Biochemist: What are the two sequences?

Structural biologist: The target is a bacterial DUF503 domain-containing protein, possibly just one domain of it: MIIGVRTFDLYIPGCRSLKEKRFVVKSLRDKIRSRFNVSVAEVDHHDLWQRVKIAVVVVNTSADYTNGLLDKVLQIVESERRVNIIEIQTELL

The starting binder is an antibody Fv: VH: EVQLEESGGGLVTPGGSLRLSCAASGYTLSNHHMSWVRQTPEKRLEWVAFIRPLSSRTSYPDTVKGRFTISRDDAKNTLYLQMSSLQSEDTAMYYCTRINIILKDYWGRGTTLTVSS VL: QAVVTQESALTTSPGETVTLTCRSSTGAITDGNHANWVQEKPDHLFTGLIGATRNRLAGVPVRFSGSLIGGKAALTITGAQTEDEAIYFCALYSSPRWVFGGGTKLTVL

Here is the predicted structure of the unmutated complex.
Amino acid sequence: MIIGVRTFDLYIPGCRSLKEKRFVVKSLRDKIRSRFNVSVAEVDHHDLWQRVKIAVVVVNTSADYTNGLLDKVLQIVESERRVNIIEIQTELL
Amino acid sequence: EVQLEESGGGLVTPGGSLRLSCAASGYTLSNHHMSWVRQTPEKRLEWVAFIRPLSSRTSYPDTVKGRFTISRDDAKNTLYLQMSSLQSEDTAMYYCTRINIILKDYWGRGTTLTVSS
Amino acid sequence: QAVVTQESALTTSPGETVTLTCRSSTGAITDGNHANWVQEKPDHLFTGLIGATRNRLAGVPVRFSGSLIGGKAALTITGAQTEDEAIYFCALYSSPRWVFGGGTKLTVL
């Protein structure tokens, strides 16, 4: 059993409220979840308007498949013009 | 403590090739955007290469595109700049950097490239 | 390509407030340009001061602040000190590239 976890520490330039941040985060979560069978959660920076950390979690039997799926999720995050990646962490458990 | 140490600079004739290295300690390069920035003899700073976290996606200004390649060896925690078709205007001090808009910036001390005939 | 323009030189005195500016040829600077400020001291010693327009980086004295003023990025030194004599570069991000200004030589007399 492989548990793939990738966290994305994100910057949201020009965001002026927690409500506006939640809209951006929800949009990104919905894009990811619409394409992949993964769990997505906000895991840090809850009180900051322009900062969010999200975690993406997948369970599989293959490390190659898990890494490939997480790389496609990375492409979605990289394509989101409203966010910039500050830092990524990856763990396979 | 984070340290970035560049090496591999030197004197090259026009048209030559050289690879710069940047060894990192106290810090995992692959988790961050990394760049090469050069300072010309006229003291101007120029970004010359950019590599995205965890991927091979890279970016270059038009002045070096097709001649310079940034890469990373995750096992050695080392960033590279492969340069070819070098010209006199490539003469500069080259720095590996993490310019991170939120987290602390890291700059190495630089390595000198001189291109002259 | 964007040209980023800074004052070539400024002079101030200890205790004075001084503001350095950074302008883009492509228009007004916004938070999306992630204006960064970097200090260069002798023998190529580079220290990041400000990121993301206003974010004072760790270990940077509180006298340094960043802002947007009139479509320009600004670095303000409130109560300049003699050790603040340096060259200050701004850098602007426009995905996927960074563009540096020409640098401002600050003299503190």

HC and LC mark its heavy and light chains, each numbered sequentially, and residues without either label belong to the target. All structures and outcomes here are computed predictions, and none is a measurement.

Biochemist: Where does the antibody sit?

Structural biologist: Mainly along the strand running from N84 to I88, where HC N31, HC H33 and HC N100 hydrogen-bond to the target's backbone. On one side, CDR-H2 reaches a helix carrying L74 and E78. On the other, CDR-H3 and the light chain meet Y11 and the loop at P13.

Biochemist: The first candidate has N to V at HC position 31 and Y to K at LC position 93. What happens?

Structural biologist: Predicted binding is reduced. HC N31, in CDR-H1, lies against I88 and shares a backbone-to-backbone hydrogen bond with it, while LC Y93, in CDR-L3, only grazes N84. Valine keeps the backbone groups, but its branching could alter the loop's shape, and lysine replaces a ring with a charge. No reliable pose emerges, so either edit could be responsible.

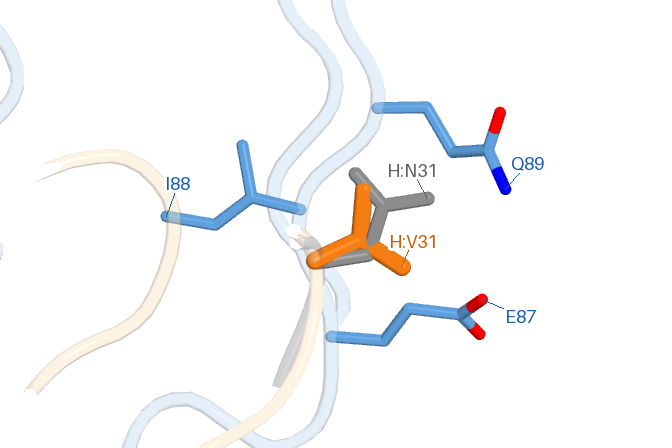
HC N31V near E87, I88 and Q89, laid onto the earlier pose, with the old side chain gray, the new one orange and target residues blue. Only one of the repeated predictions is pictured each time, with dashes for its possible hydrogen bonds; only those that persist from model to model count as bonds in the text.

Biochemist: What about L to F at HC position 54, with I to T at HC position 102?

Structural biologist: The pair reduces predicted binding. HC L54, in CDR-H2, nestles against R6, L74 and I88, and HC I102, in CDR-H3, rests on Y11, R51 and I86. Phenylalanine may be too bulky for the first site, and threonine too small and polar for the second. With the variant's placement uncertain, both ideas are inferences.

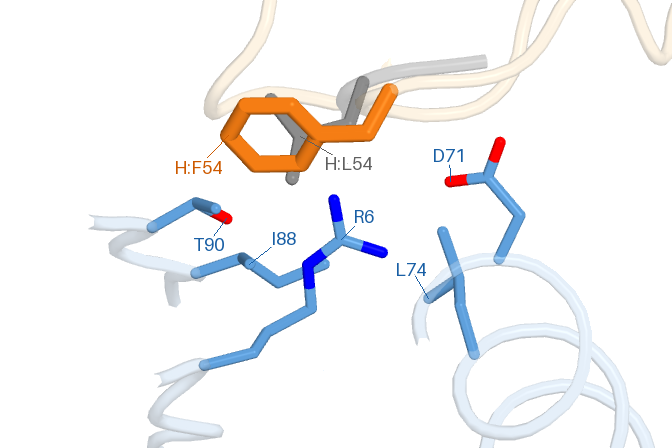
HC L54F with R6, L74 and I88 among the surrounding target residues.

Biochemist: And R to S at HC position 52 alone?

Structural biologist: Predicted binding is essentially unchanged. This CDR-H2 arginine only brushes E78, whereas the serine hydrogen-bonds to it, as does HC S56. In exchange, HC R57 loses its salt bridge to E78 and HC L54 its contact with R6. The gains and losses seem to cancel, and the starting design remains the best design so far.

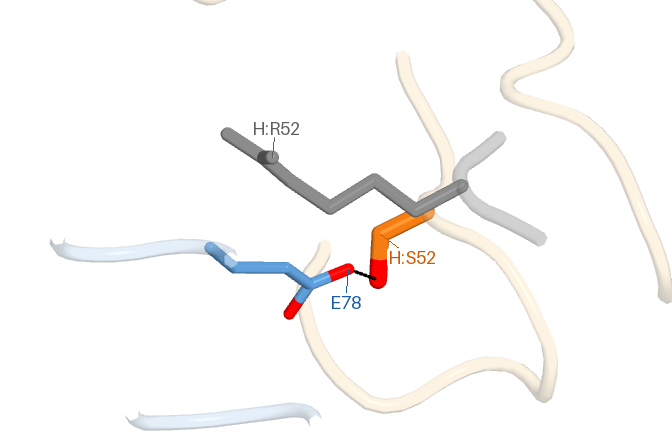
HC R52S beside E78.

Biochemist: How does N to S at HC position 100 fare?

Structural biologist: It lowers predicted binding. HC N100, in CDR-H3, hydrogen-bonds to the backbone of I86. Serine is polar too, but shorter, so it plausibly cannot span the gap. The variant has no dependable pose to confirm that, but as the only edit, it does account for the loss.

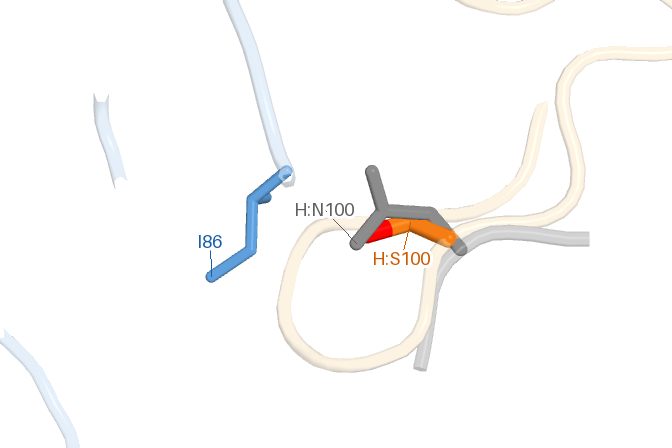
HC N100S beside I86.

Biochemist: Suppose we have D to N at LC position 31 and Y to G at LC position 93.

Structural biologist: Then predicted binding is reduced. LC D31, in CDR-L1, skims Y11, P13, G14 and Q50, and LC Y93 skims N84. One edit removes a charge and the other an entire side chain, which could loosen the loops. The complex is not modelled with confidence, and such faint contacts do not explain the drop.

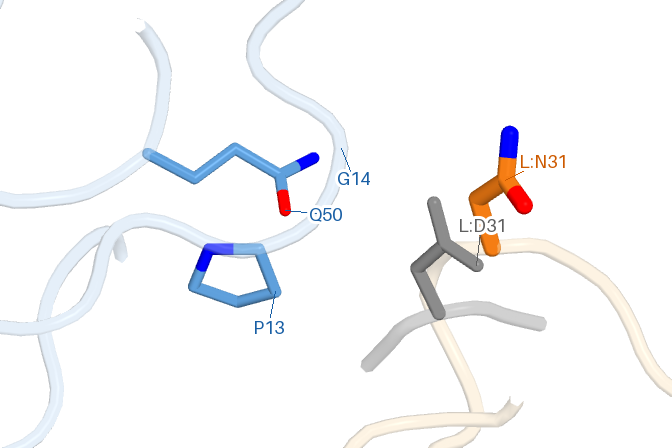
LC D31N near P13, G14 and Q50, laid onto the earlier pose.

Biochemist: What of S to D at HC position 55, with Y to R at LC position 93?

Structural biologist: Predicted binding falls, and the pose becomes uncertain. HC S55, in CDR-H2, lies just within reach of E78, so aspartate might bring like charges together. Arginine, meanwhile, replaces the ring near N84. All three candidates lacking a ring at LC position 93 have lost ground, though each carries a second edit.

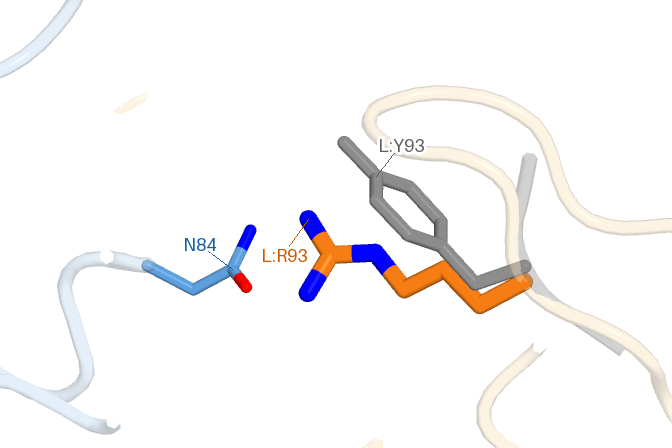
LC Y93R near N84, laid onto the earlier pose.

Biochemist: Take H to F at HC position 33 and R to Y at HC position 52.

Structural biologist: That combination has reduced predicted binding. HC H33, in CDR-H1, rests on I85 and hydrogen-bonds to its backbone, a bond that phenylalanine's side chain cannot make. Tyrosine puts a rigid ring where arginine has only a glancing contact with E78. The lost bond is a reasonable suspect, but there is no trustworthy pose, and the edits cannot be separated.

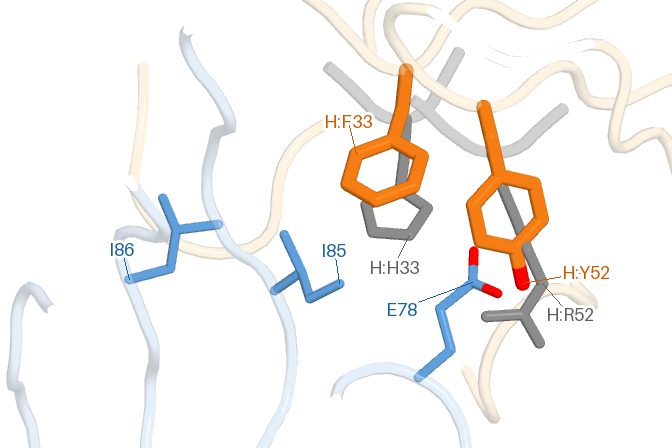
HC H33F and HC R52Y with E78, I85 and I86.

Biochemist: How about R to M at HC position 57, with D to N at LC position 31?

Structural biologist: A reduction in predicted binding follows. HC R57, in CDR-H2, lies along E78 and forms a salt bridge with it. Methionine offers a long side chain but no charge. However, the LC edit near P13 and G14 also appears in an earlier losing candidate, and the prediction settles on no clear pose, so I cannot blame the salt bridge alone.

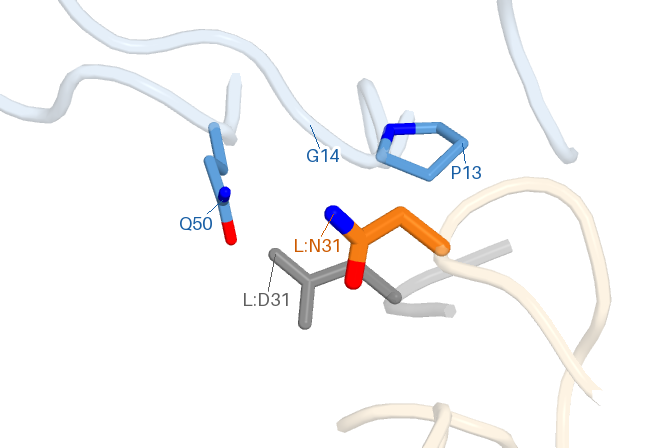
LC D31N with P13, G14 and Q50.

Biochemist: And R to N at HC position 52, with L to I at HC position 103?

Structural biologist: Predicted binding is reduced here. HC L103, in CDR-H3, sits against I86. Isoleucine is similarly hydrophobic but branches closer to the backbone, which may spoil the fit. Since serine is tolerated at HC position 52, losing that arginine near E78 is probably not explanation enough, although asparagine could bring its own problem. The binding geometry is unresolved.

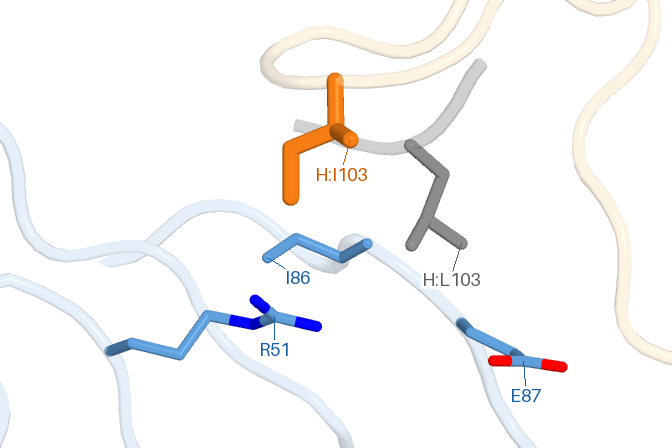
HC L103I near R51, I86 and E87, laid onto the earlier pose.

Biochemist: What comes of I to L at HC position 101 and S to D at LC position 95?

Structural biologist: Predicted binding improves, making this the best design so far, and both edits are carried forward. In CDR-H3, HC I101 touches Y11, while leucine reaches both Y11 and N84, perhaps because it branches farther out. LC position 95, in CDR-L3, has no consistent target contact before or after. The contacts point toward the leucine, but the aspartate could help indirectly.

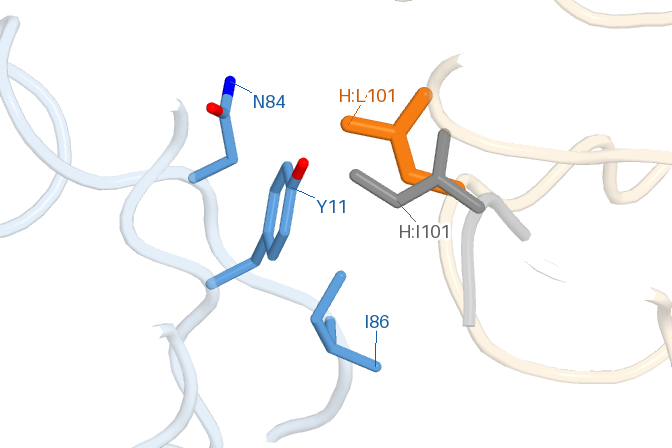
HC I101L with Y11, N84 and I86.

Biochemist: From there, what about L to Y at HC position 101 and L to M at HC position 103?

Structural biologist: Predicted binding is greatly reduced. In the best design so far, HC L101 leans on Y11 and N84, and HC L103 on I86 and E87. Tyrosine is larger and methionine more flexible, so either might disturb the fit of CDR-H3. No convincing pose remains to show which.

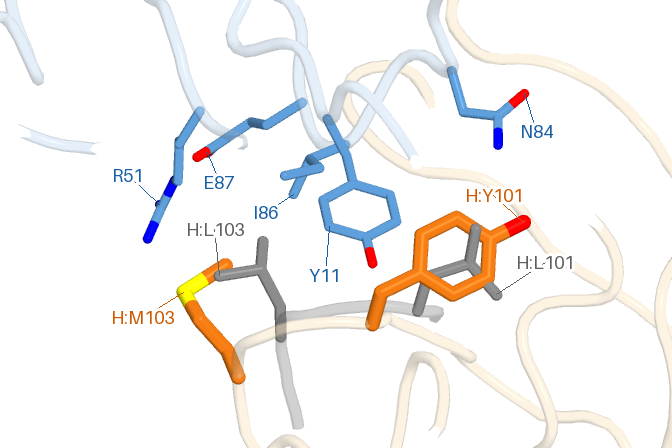
HC L101Y and HC L103M with Y11, R51, N84, I86 and E87.

Biochemist: Consider L to Y at HC position 54, with D to S at LC position 31.

Structural biologist: This reduces predicted binding sharply and leaves the pose in doubt. HC L54 now rests against R6 and I88, while LC D31 grazes P13 and G14. Both aromatic replacements for that leucine accompany losses, suggesting limited room. But every replacement of LC D31 accompanies a loss too, so the cause is ambiguous.

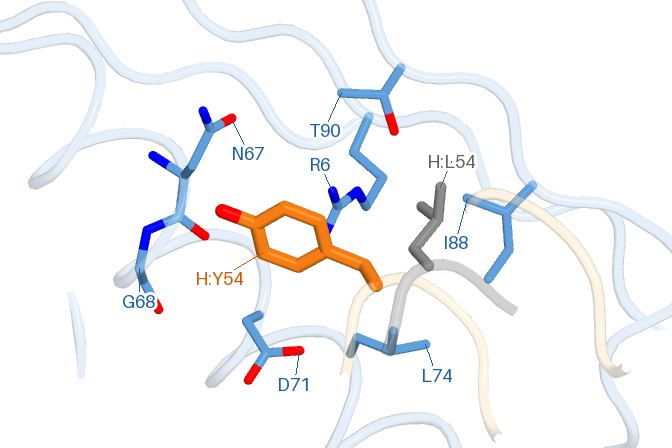
HC L54Y with R6, L74 and I88 among the nearby target residues.

Biochemist: What does H to N at LC position 34 do alone?

Structural biologist: It improves predicted binding and joins the best design so far. The CDR-L1 histidine presses on P13, whereas asparagine only lightly touches Y11, P13 and N84. Elsewhere, LC D31 gains contact with G14, and HC R57 with Q75. The smaller side chain may let the antibody settle differently, helping despite less direct contact of its own.

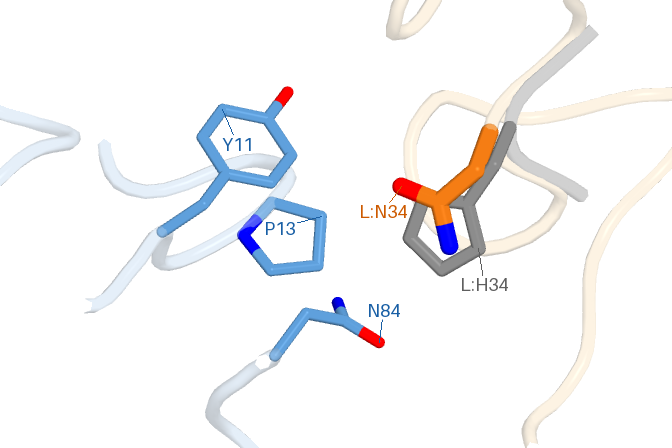
LC H34N with Y11, P13 and N84.

Biochemist: And R to G at HC position 52, with Y to F at LC position 93?

Structural biologist: Predicted binding is greatly improved, so both edits enter the best design so far. Each position keeps only its faint contact, with E78 and N84 respectively. The changes are elsewhere: HC L54 and HC S56 now lie against L74, and HC S56 makes a backbone hydrogen bond to Q75, while the HC R57 contact with Q75 and the LC D31 contact with G14 disappear.

Glycine may give CDR-H2 room or flexibility to meet the helix, and phenylalanine keeps the ring while shedding the hydroxyl. Serine at HC position 52 brings no net gain, so simply shrinking the arginine seems insufficient, and neither edit can take sole credit.

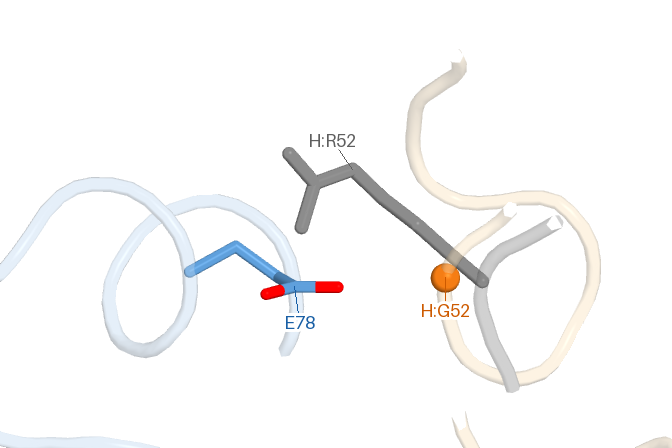
HC R52G beside E78.

Biochemist: What about H to N at HC position 33 and G to R at LC position 32?

Structural biologist: Predicted binding is improved, and both are kept. By this stage HC H33 only brushes I85, and asparagine restores a hydrogen bond to its backbone. LC G32, in CDR-L1, just skims P13 and G14, whereas arginine lies against G14 and forms a salt bridge with E20. Either gain could outweigh the losses: HC S56 gives up its bond to Q75 and its packing against E78, and HC L101 leaves Y11.

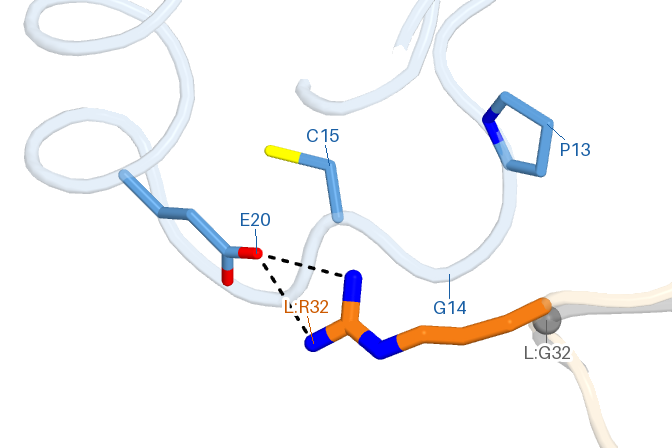
LC G32R with P13, G14, C15 and E20.

Biochemist: Which design is best overall?

Structural biologist: That one, with a confidently modelled interface and predicted binding greatly improved over the start. It carries HC H33N, R52G and I101L, plus LC G32R, H34N, Y93F and S95D: VH: EVQLEESGGGLVTPGGSLRLSCAASGYTLSNHNMSWVRQTPEKRLEWVAFIGPLSSRTSYPDTVKGRFTISRDDAKNTLYLQMSSLQSEDTAMYYCTRINLILKDYWGRGTTLTVSS VL: QAVVTQESALTTSPGETVTLTCRSSTGAITDRNNANWVQEKPDHLFTGLIGATRNRLAGVPVRFSGSLIGGKAALTITGAQTEDEAIYFCALFSDPRWVFGGGTKLTVL

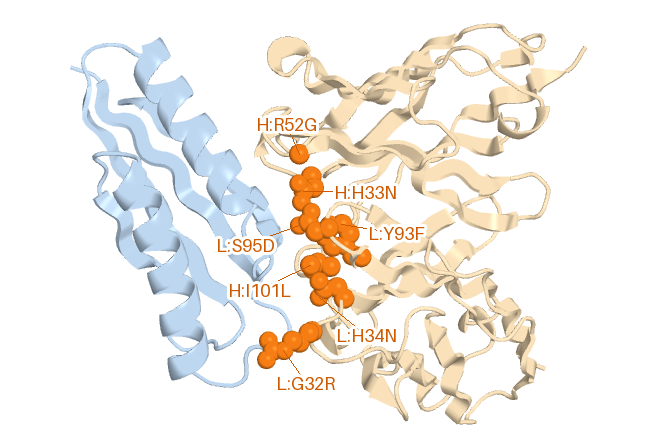
The whole final complex, with the target pale blue, the binder pale orange and side chains that differ from the start as orange spheres.

Biochemist: So what does this target want from a binder?

Structural biologist: The predictions favor hydrogen bonds along its strand: the HC N31 backbone to I88, and asparagines at HC positions 33 and 100 to the backbones of I85 and I86. In the final model, LC N34 and LC D95 also hydrogen-bond to N84. Around these they favor aliphatic side chains, with HC L54 on L74 and I88, HC L101 on N84, HC I102 on Y11 and I86, and HC L103 on I86 and E87.

At the edges, the favored design pairs arginines with glutamates, HC R57 with E78 and LC R32 with E20. It also has glycine at HC position 52, a compact amide at LC position 34 and a ring at LC position 93.

The clearest thing to avoid is shortening HC N100 to serine. More tentatively, because the evidence comes from paired edits, the predictions disfavor aromatics at HC positions 54 and 101, phenylalanine at HC position 33, replacing HC L103 or LC D31, and losing the charge at HC position 57 or the ring at LC position 93.